Improving a nanobody against a DUF3081 protein

The target is a DUF3081 domain-containing protein from Pseudoteredinibacter. Its site spans several strands, including C45, H47 and N54, and the loops carrying Y42, F57 and H58.

Target sequence: MSSPQDRRRILLAAGLIQAHGHQQDGVYHLDQVQLDKGPDGYQICLHYNGVNLNLGFHHTLNSDAANRRELEAFYDRLDRIIKNYS

Starting nanobody: QVQLQESGGGLVQAGGSLRLSCAASGHTLSIKDMGWFRQAPGKEREFVGAIRWRSDFTSYADSVKDRFTISRDNAKNTVYLEMNNLKPEDTAVYYCAAEIKSSRGGRFKMGKLYWGQGTQVTVSS

Co-folded model of the target and the binder:
């Protein structure tokens, strides 16, 4: 499920969402993606179109995507953000 | 409601060993991962290592790889850090951390991260 490449793209997209997104109540919003880093800053939680994509404190990947298509759509959105804001 | 209690810290000579323990207690615990961070004076808290609670998956910081070993006892909700060949640069306060499944309250559904009080490890030359 998770690869080093997947973790890198998540971390990169999260940084861009934080840098370019609109912040409200500790949540960053960019291009329909929301980012919450938790109160301690050691976790990265992304939300898009009803799906969560989360990195825990040692970068273990968890998602509640119902199927492969939802997960791929999430990654496609993150790749677009990386392309557009890098 | 969740408490993490570290033990096993102390003073040890360089080259020596210590074993830290951290027991989790509280109401219904659904532990996802447990692990260790450390913080030396004037430095940021840094990751040391972690174990996924229901598998053999472990991860370690490069600086401690091959010297530190993490293990678990699920029956006691306890994680251990076995530290060998200790060096003065390992001197720090060691914090236990646990990611525990929380109730569904928000859209993110992330587990909550809990911290222990810390235990001092001092490695003398």
């Amino acid at each position: 499920m998770s690869s080093p490449q997947d973790r890198r793209r998540i971390l990169l997209a999260a940084g861009l969402i934080q840098a370019h997104g609109h912040q409200q109540d500790g949540v960053y919003h960019l291009d329909q993606v929301q980012l919450d880093k938790g109160p301690d800053g050691y976790q990265i939680c992304l939300h898009y179109n009803g799906v969560n994509l989360n990195l825990g404190f040692h970068h273990t990947l968890n998602s509640d995507a119902a199927n492969r298509r939802e997960l791929e759509a999430f990654y496609d959105r993150l790749d677009r953000i990386i392309k557009n804001y890098s | 409601q969740v408490q993490l209690q570290e033990s096993g810290g102390g003073l040890v000579q360089a080259g020596g060993s210590l074993r830290l323990s951290c027991a989790a207690s509280g109401h219904t615990l659904s532990i996802k991962d447990m692990g260790w961070f450390r913080q030396a004076p004037g430095k940021e808290r840094e990751f040391v290592g972690a174990i996924r609670w229901r598998s053999d998956f472990t991860s370690y910081a490069d600086s401690v790889k091959d010297r530190f070993t993490i293990s678990r006892d699920n029956a006691k909700n306890t994680v251990y850090l076995e530290m060998n060949n200790l060096k003065p640069e390992d001197t720090a306060v060691y914090y236990c951390a646990a990611e525990i499944k929380s109730s569904r309250g928000g859209r993110f559904k992330m587990g909550k991260l809990y911290w222990g009080q810390g235990t001092q490890v001092t490695v003398s030359s």

Nothing here was synthesized or tested; all structures and binding effects are predictions. Numbering is sequential along each chain, not an antibody scheme. Substitutions always name binder residues, and each candidate is built on and compared with the current lead, initially the starting nanobody.

Problem 1. In CDR3, S102 has no steady contact, F108 lies against the target strands around V27, L35 and H47, and M110 touches target Q43 and C45. Is S102P/F108I/M110R predicted to hurt binding?

Solution. No, it is predicted to help, and this becomes the current lead. P102 rests against target N52, N54, N62 and S63. I108 covers the same patch as phenylalanine, though without its backbone hydrogen bond to target N54. R110 forms a salt bridge with target D36, while binder K109 loses one with target D64. A stiffer loop and the new charge pair may both contribute, but their effects are not separated.

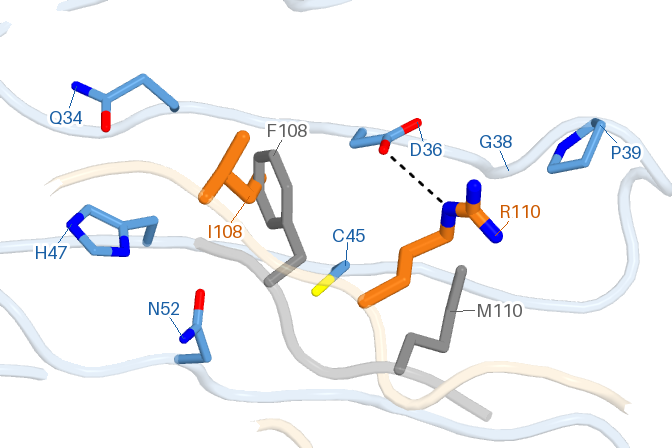
F108I and M110R near target D36, C45 and H47, with old side chains gray, new ones orange and target residues blue. These views use one predicted model apiece and draw its polar contacts as dashes; some don't hold up in repeat predictions, and the text doesn't count them.

Problem 2. D33 in CDR1 hydrogen-bonds to target H58, T60 and N62. In CDR3, R107 grazes target H47 and N52, and the G111 backbone bonds to target Q43. What happens to predicted binding with D33E/R107E/G111L?

Solution. It gets weaker, so the lead stays. L111 gains contacts around target C45, but E33 loses target N62, and binder R52 loses its bonds to target T60 and N62. The longer acid may disturb this polar cluster.

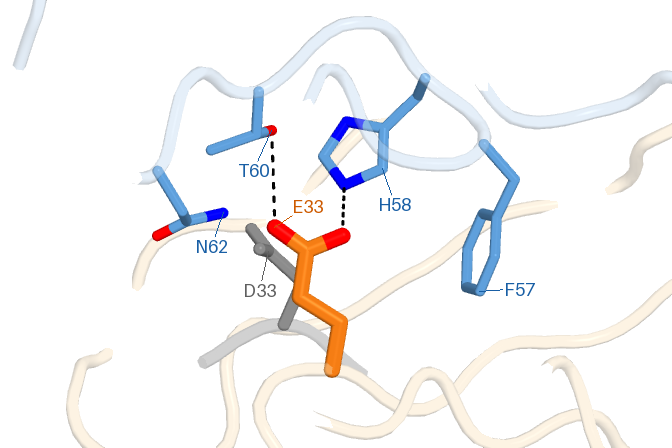
D33E beside target F57, H58, T60 and N62.

Problem 3. Binder F57 in CDR2 touches target M1, H58 and T60. I108 covers the strand patch, and L113 in CDR3 meets target Y42, Q43 and F57. Is the predicted effect of F57Y/I108V/L113V on affinity enhancing, neutral or detrimental?

Solution. Strongly detrimental. No reliable complex emerges, so new contacts cannot be read. The shorter valines may leave hydrophobic surfaces poorly covered.

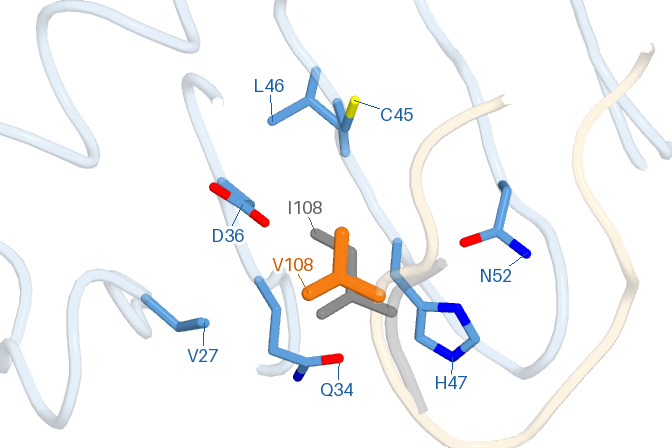
I108V among target V27, Q34, C45 and H47.

Problem 4. In CDR3, K101 brushes target S63 and D64, G105 target H47 and G50, and R107 target H47 and N52. Does K101T/G105L/R107Y impair predicted binding?

Solution. Yes, severely, and the binder has no dependable placement. Such light contacts do not explain the loss, though a changed loop shape might.

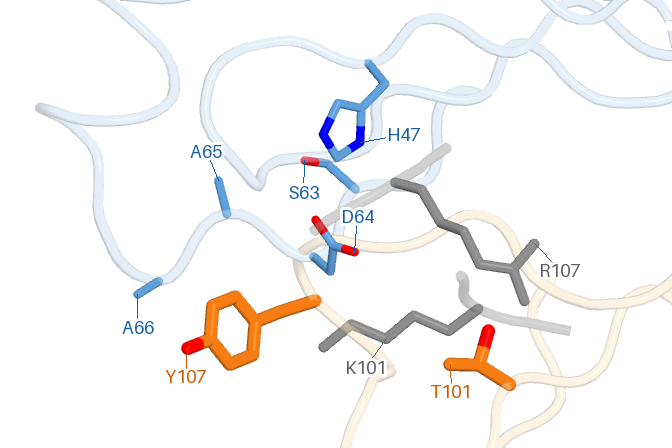
R107Y and K101T, overlaid on the earlier pose, near target H47, S63 and D64.

Problem 5. R52 in CDR2 hydrogen-bonds to target T60, N62 and the L61 backbone. The backbone of K109 in CDR3 bonds to target N52. Should we expect R52V/K109Y to hurt binding?

Solution. Yes, a large loss is predicted, with no credible pose. Valine has neither arginine's reach nor its hydrogen-bond donors, a plausible cause, although the tyrosine may also matter.

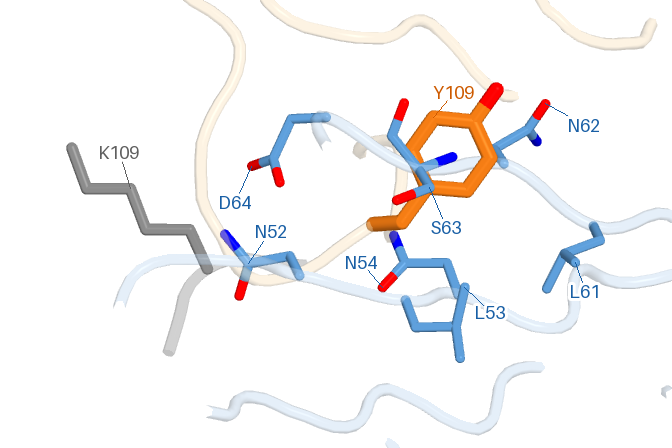
K109Y, overlaid on the earlier pose, near target N52, N54 and D64.

Problem 6. Binder F57 leans on target M1, H58 and T60, and G111 bonds through its backbone to target Q43. What happens to modelled binding if we go with F57S/G111D?

Solution. It is roughly unchanged, and the lead is kept. S57 makes no lasting contact, while D111 keeps the backbone bond and adds bonds to target N54 and N62. Binder D33 and R52 both lose their bonds to target N62. Gains may offset losses, and neither original residue appears indispensable.

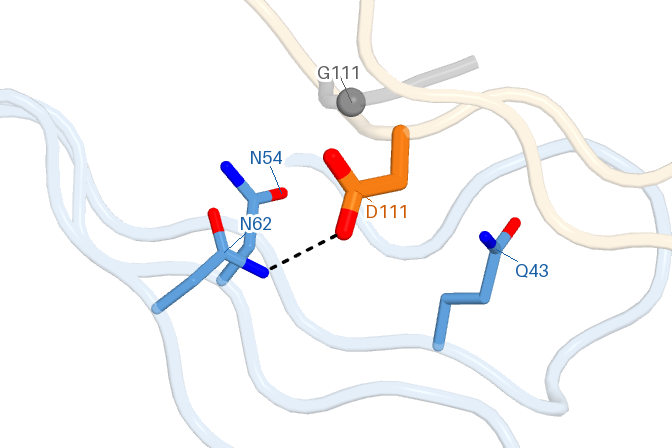
G111D with target Q43, N54 and N62.

Problem 7. K32 in CDR1 rests against target N62. E99 in CDR3 hydrogen-bonds to target Q43 and touches target G56 and F57. How would you classify the predicted effect of K32Y/E99N on affinity?

Solution. Detrimental, by a wide margin, with the binding mode unresolved. The shorter, uncharged asparagine may fail to reach target Q43, or the tyrosine may crowd the neighboring loop.

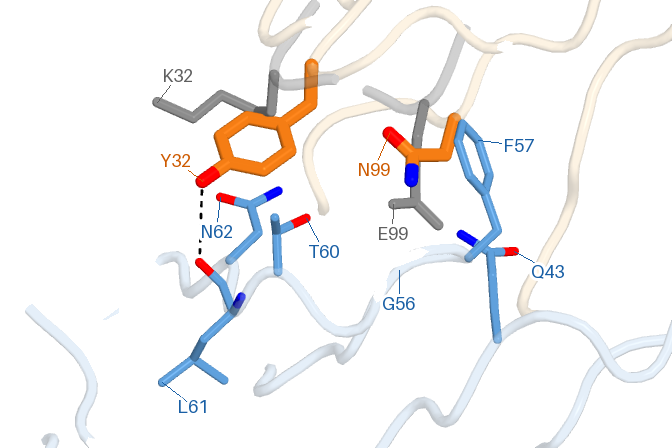
E99N and K32Y near target Q43, F57 and N62.

Problem 8. S59 in CDR2 hydrogen-bonds to target H58, and R110 pairs with target D36. Is S59F/R110Y expected to impair binding?

Solution. Yes, predicted binding is greatly impaired, and no convincing complex forms. Phenylalanine cannot supply serine's hydrogen bond, and tyrosine cannot replace the positive charge. Either loss could be responsible.

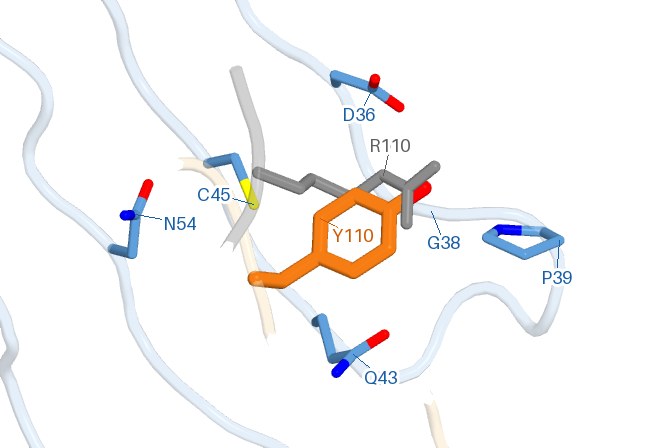
R110Y near target D36, G38, P39 and C45.

Problem 9. R52 bonds to the target's T60 to N62 stretch, the K109 backbone bonds to target N52, and L113 sits against target Y42, Q43 and F57. Does R52Y/K109V/L113F hurt predicted binding?

Solution. Yes, heavily, and the pose is uncertain. Tyrosine is long and polar but probably cannot reproduce arginine's spread of hydrogen bonds. The accompanying substitutions prevent assigning blame.

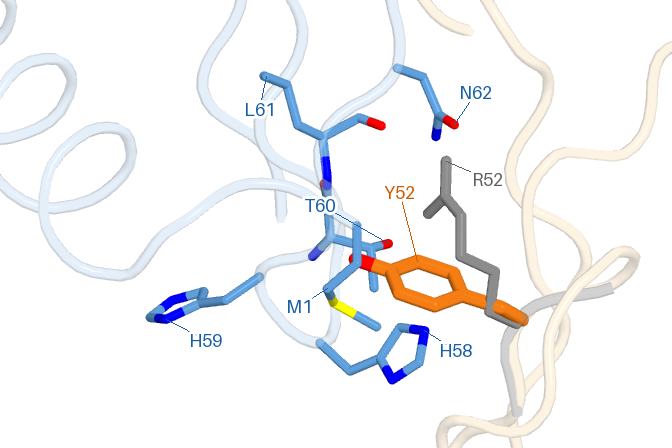
R52Y, overlaid on the earlier pose, beside target T60, L61 and N62.

Problem 10. D33 and R52 both bond to target T60 and N62, and the backbone of S103 in CDR3 bonds to target N52. What does D33M/R52G/S103K do to predicted binding?

Solution. It becomes much weaker, with no trustworthy arrangement of the chains. Methionine and glycine remove the polar groups serving that strand, which is the likeliest explanation.

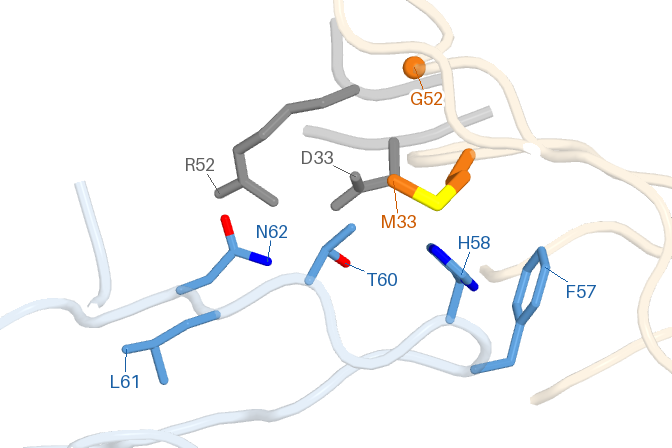
D33M and R52G near target H58, T60 and N62.

Problem 11. K32 contacts target N62, and P102 lies against target N52, N54, N62 and S63. In the prediction, is K32L/P102Q enhancing, neutral or detrimental for affinity?

Solution. About neutral, so it is not carried forward. L32 only skims target N62 and Q102 has no stable partner. New backbone bonds from binder I108 and K109 may compensate, suggesting that CDR3 can settle in more than one way.

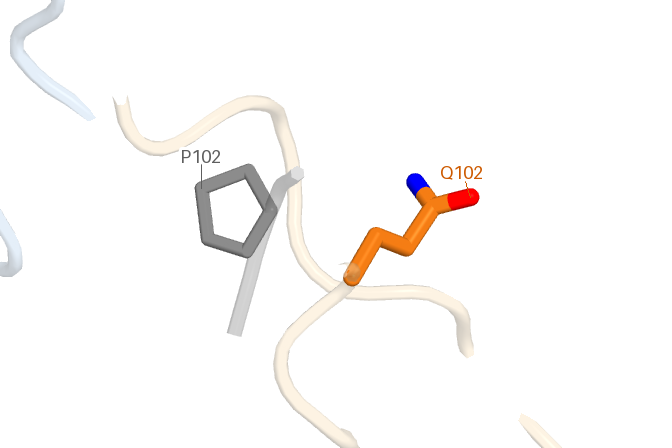
P102Q, with the old binder overlaid on the new pose and no target residue close enough to draw.

Problem 12. I51 in CDR2 makes marginal contact with target H58, as G105 does with target H47 and G50. Does I51M/G105P impair modelled binding?

Solution. Yes, sharply, and the nanobody cannot be placed with confidence. The old contacts offer little explanation. Proline may restrict the CDR3 backbone, or methionine may unsettle the base of CDR2.

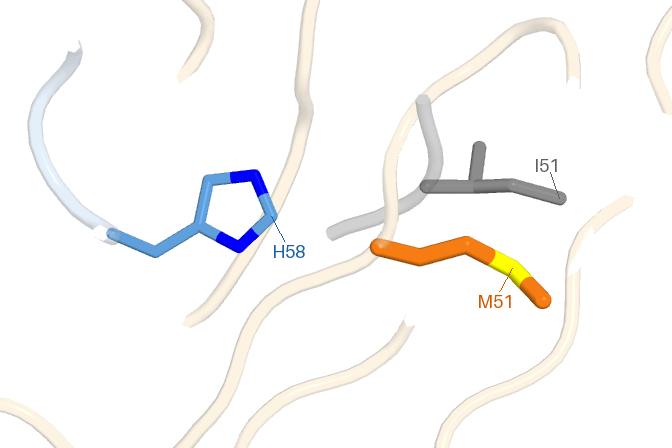
I51M beside target H58.

Problem 13. G105 lightly touches target H47 and G50, and K109 bonds through its backbone to target N52. Is G105S/K109Q predicted to hurt binding?

Solution. No, it is predicted to help greatly, and this becomes the current lead. S105 has no persistent contact, and Q109 keeps the same backbone bond. Elsewhere, binder A97 meets target F57 and binder E99 gains a bond to target N54. The benefit may come indirectly from better seating of CDR3, and neither substitution can be credited alone.

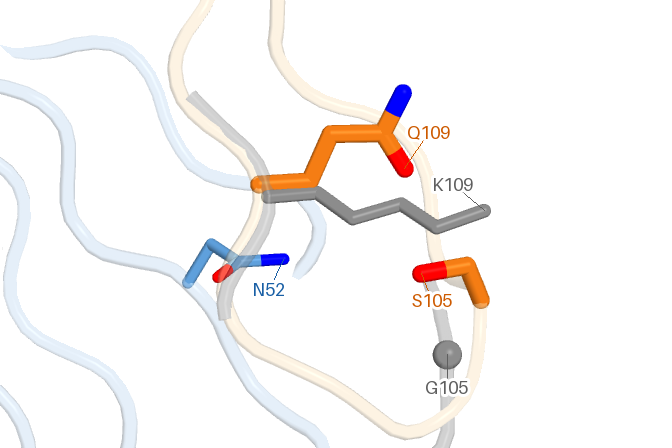
K109Q and G105S, with target N52.

Problem 14. In the current lead, D33 bonds to target H58, T60 and N62, R107 grazes target H47 and N52, and the G111 backbone bonds to target Q43 and N54. What happens to predicted binding with D33E/R107E/G111L on this background?

Solution. It gets much weaker. E33 keeps its bond to target T60 but loses those to H58 and N62. E107 gains a backbone bond to target H47, while L111 trades its backbone bonds for nonpolar contact. Binder A97 and E99 lose their recent gains, suggesting that CDR3 has shifted.

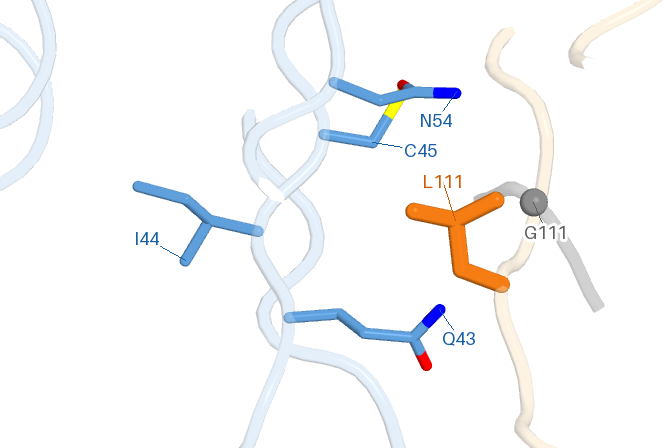
G111L near target Q43, I44, C45 and N54, with the old binder overlaid on the new pose.

Problem 15. D33 bonds to target H58, T60 and N62, binder F57 touches target H58 and T60, and S103 brushes target N52 and D64. Classify the expected effect of D33E/F57Y/S103R on affinity.

Solution. The prediction is strongly detrimental. E33 again loses bonds, Y57 moves to target M1, and R103 finds no steady partner. Binder S59 loses its bond to target H58, and binder R52 lets go of target T60. Glutamate may be too long here, although it is never tried alone.

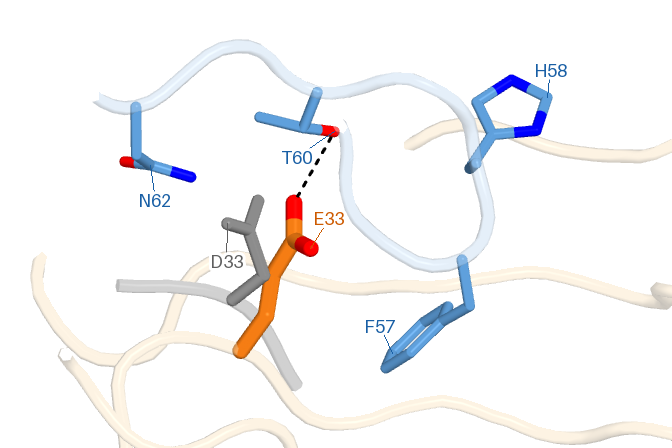
D33E among target F57, H58, T60 and N62.

Problem 16. E99 hydrogen-bonds to target Q43, N54 and the F57 backbone, while S103 just reaches target N52 and D64. Does E99D/S103R impair predicted binding?

Solution. Yes, substantially. D99 still touches target F57 but loses those bonds, and R103 only grazes target D64. Since aspartate preserves the charge, reach seems to matter, as with asparagine earlier. R103 may share the blame.

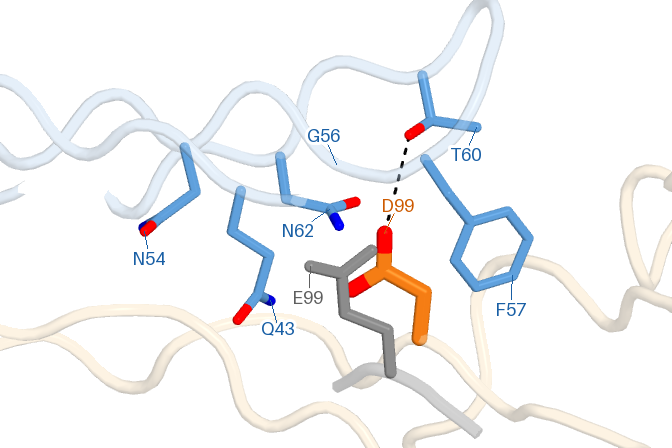
E99D near target Q43, N54, G56 and F57.

The best design overall is candidate 13, carrying S102P/G105S/F108I/K109Q/M110R. It is predicted to bind far better than the start, with a moderately confident interface.

Final sequence: QVQLQESGGGLVQAGGSLRLSCAASGHTLSIKDMGWFRQAPGKEREFVGAIRWRSDFTSYADSVKDRFTISRDNAKNTVYLEMNNLKPEDTAVYYCAAEIKPSRSGRIQRGKLYWGQGTQVTVSS

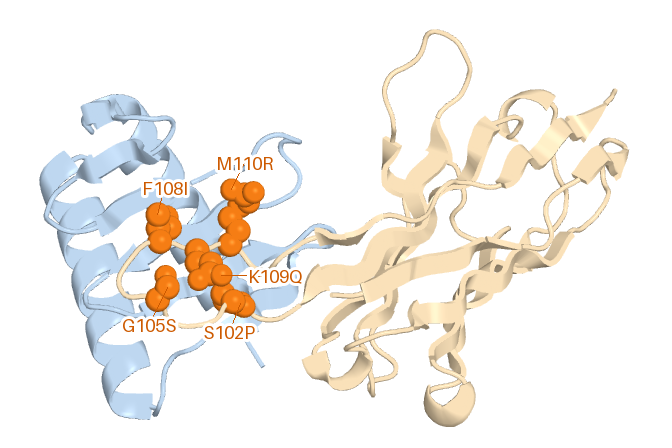
The final complex, with the target pale blue, the binder pale orange and side chains that differ from the start as orange spheres.

The predictions favor a binder that pairs well-placed polar groups with hydrophobic cover, though every inference comes from grouped substitutions. The target's H58 to N62 stretch suits a short acid at binder position 33, arginine at 52 and a small hydroxyl at 59. Target Q43 and N54 suit glutamate's reach at 99, and target D36 suits a positive charge at 110. Binder I108 covers the strand patch, while binder F37, F47 and L113 gather around target F57.

Within CDR3, the predictions favor serine at 105 together with glutamine at 109. Binder positions 32, 57, 102 and 111 tolerate some changes in combination. They argue against replacing R52, lengthening D33, shortening E99, trimming I108 and L113 together, or placing leucine or proline at 105, even though that position makes little direct contact.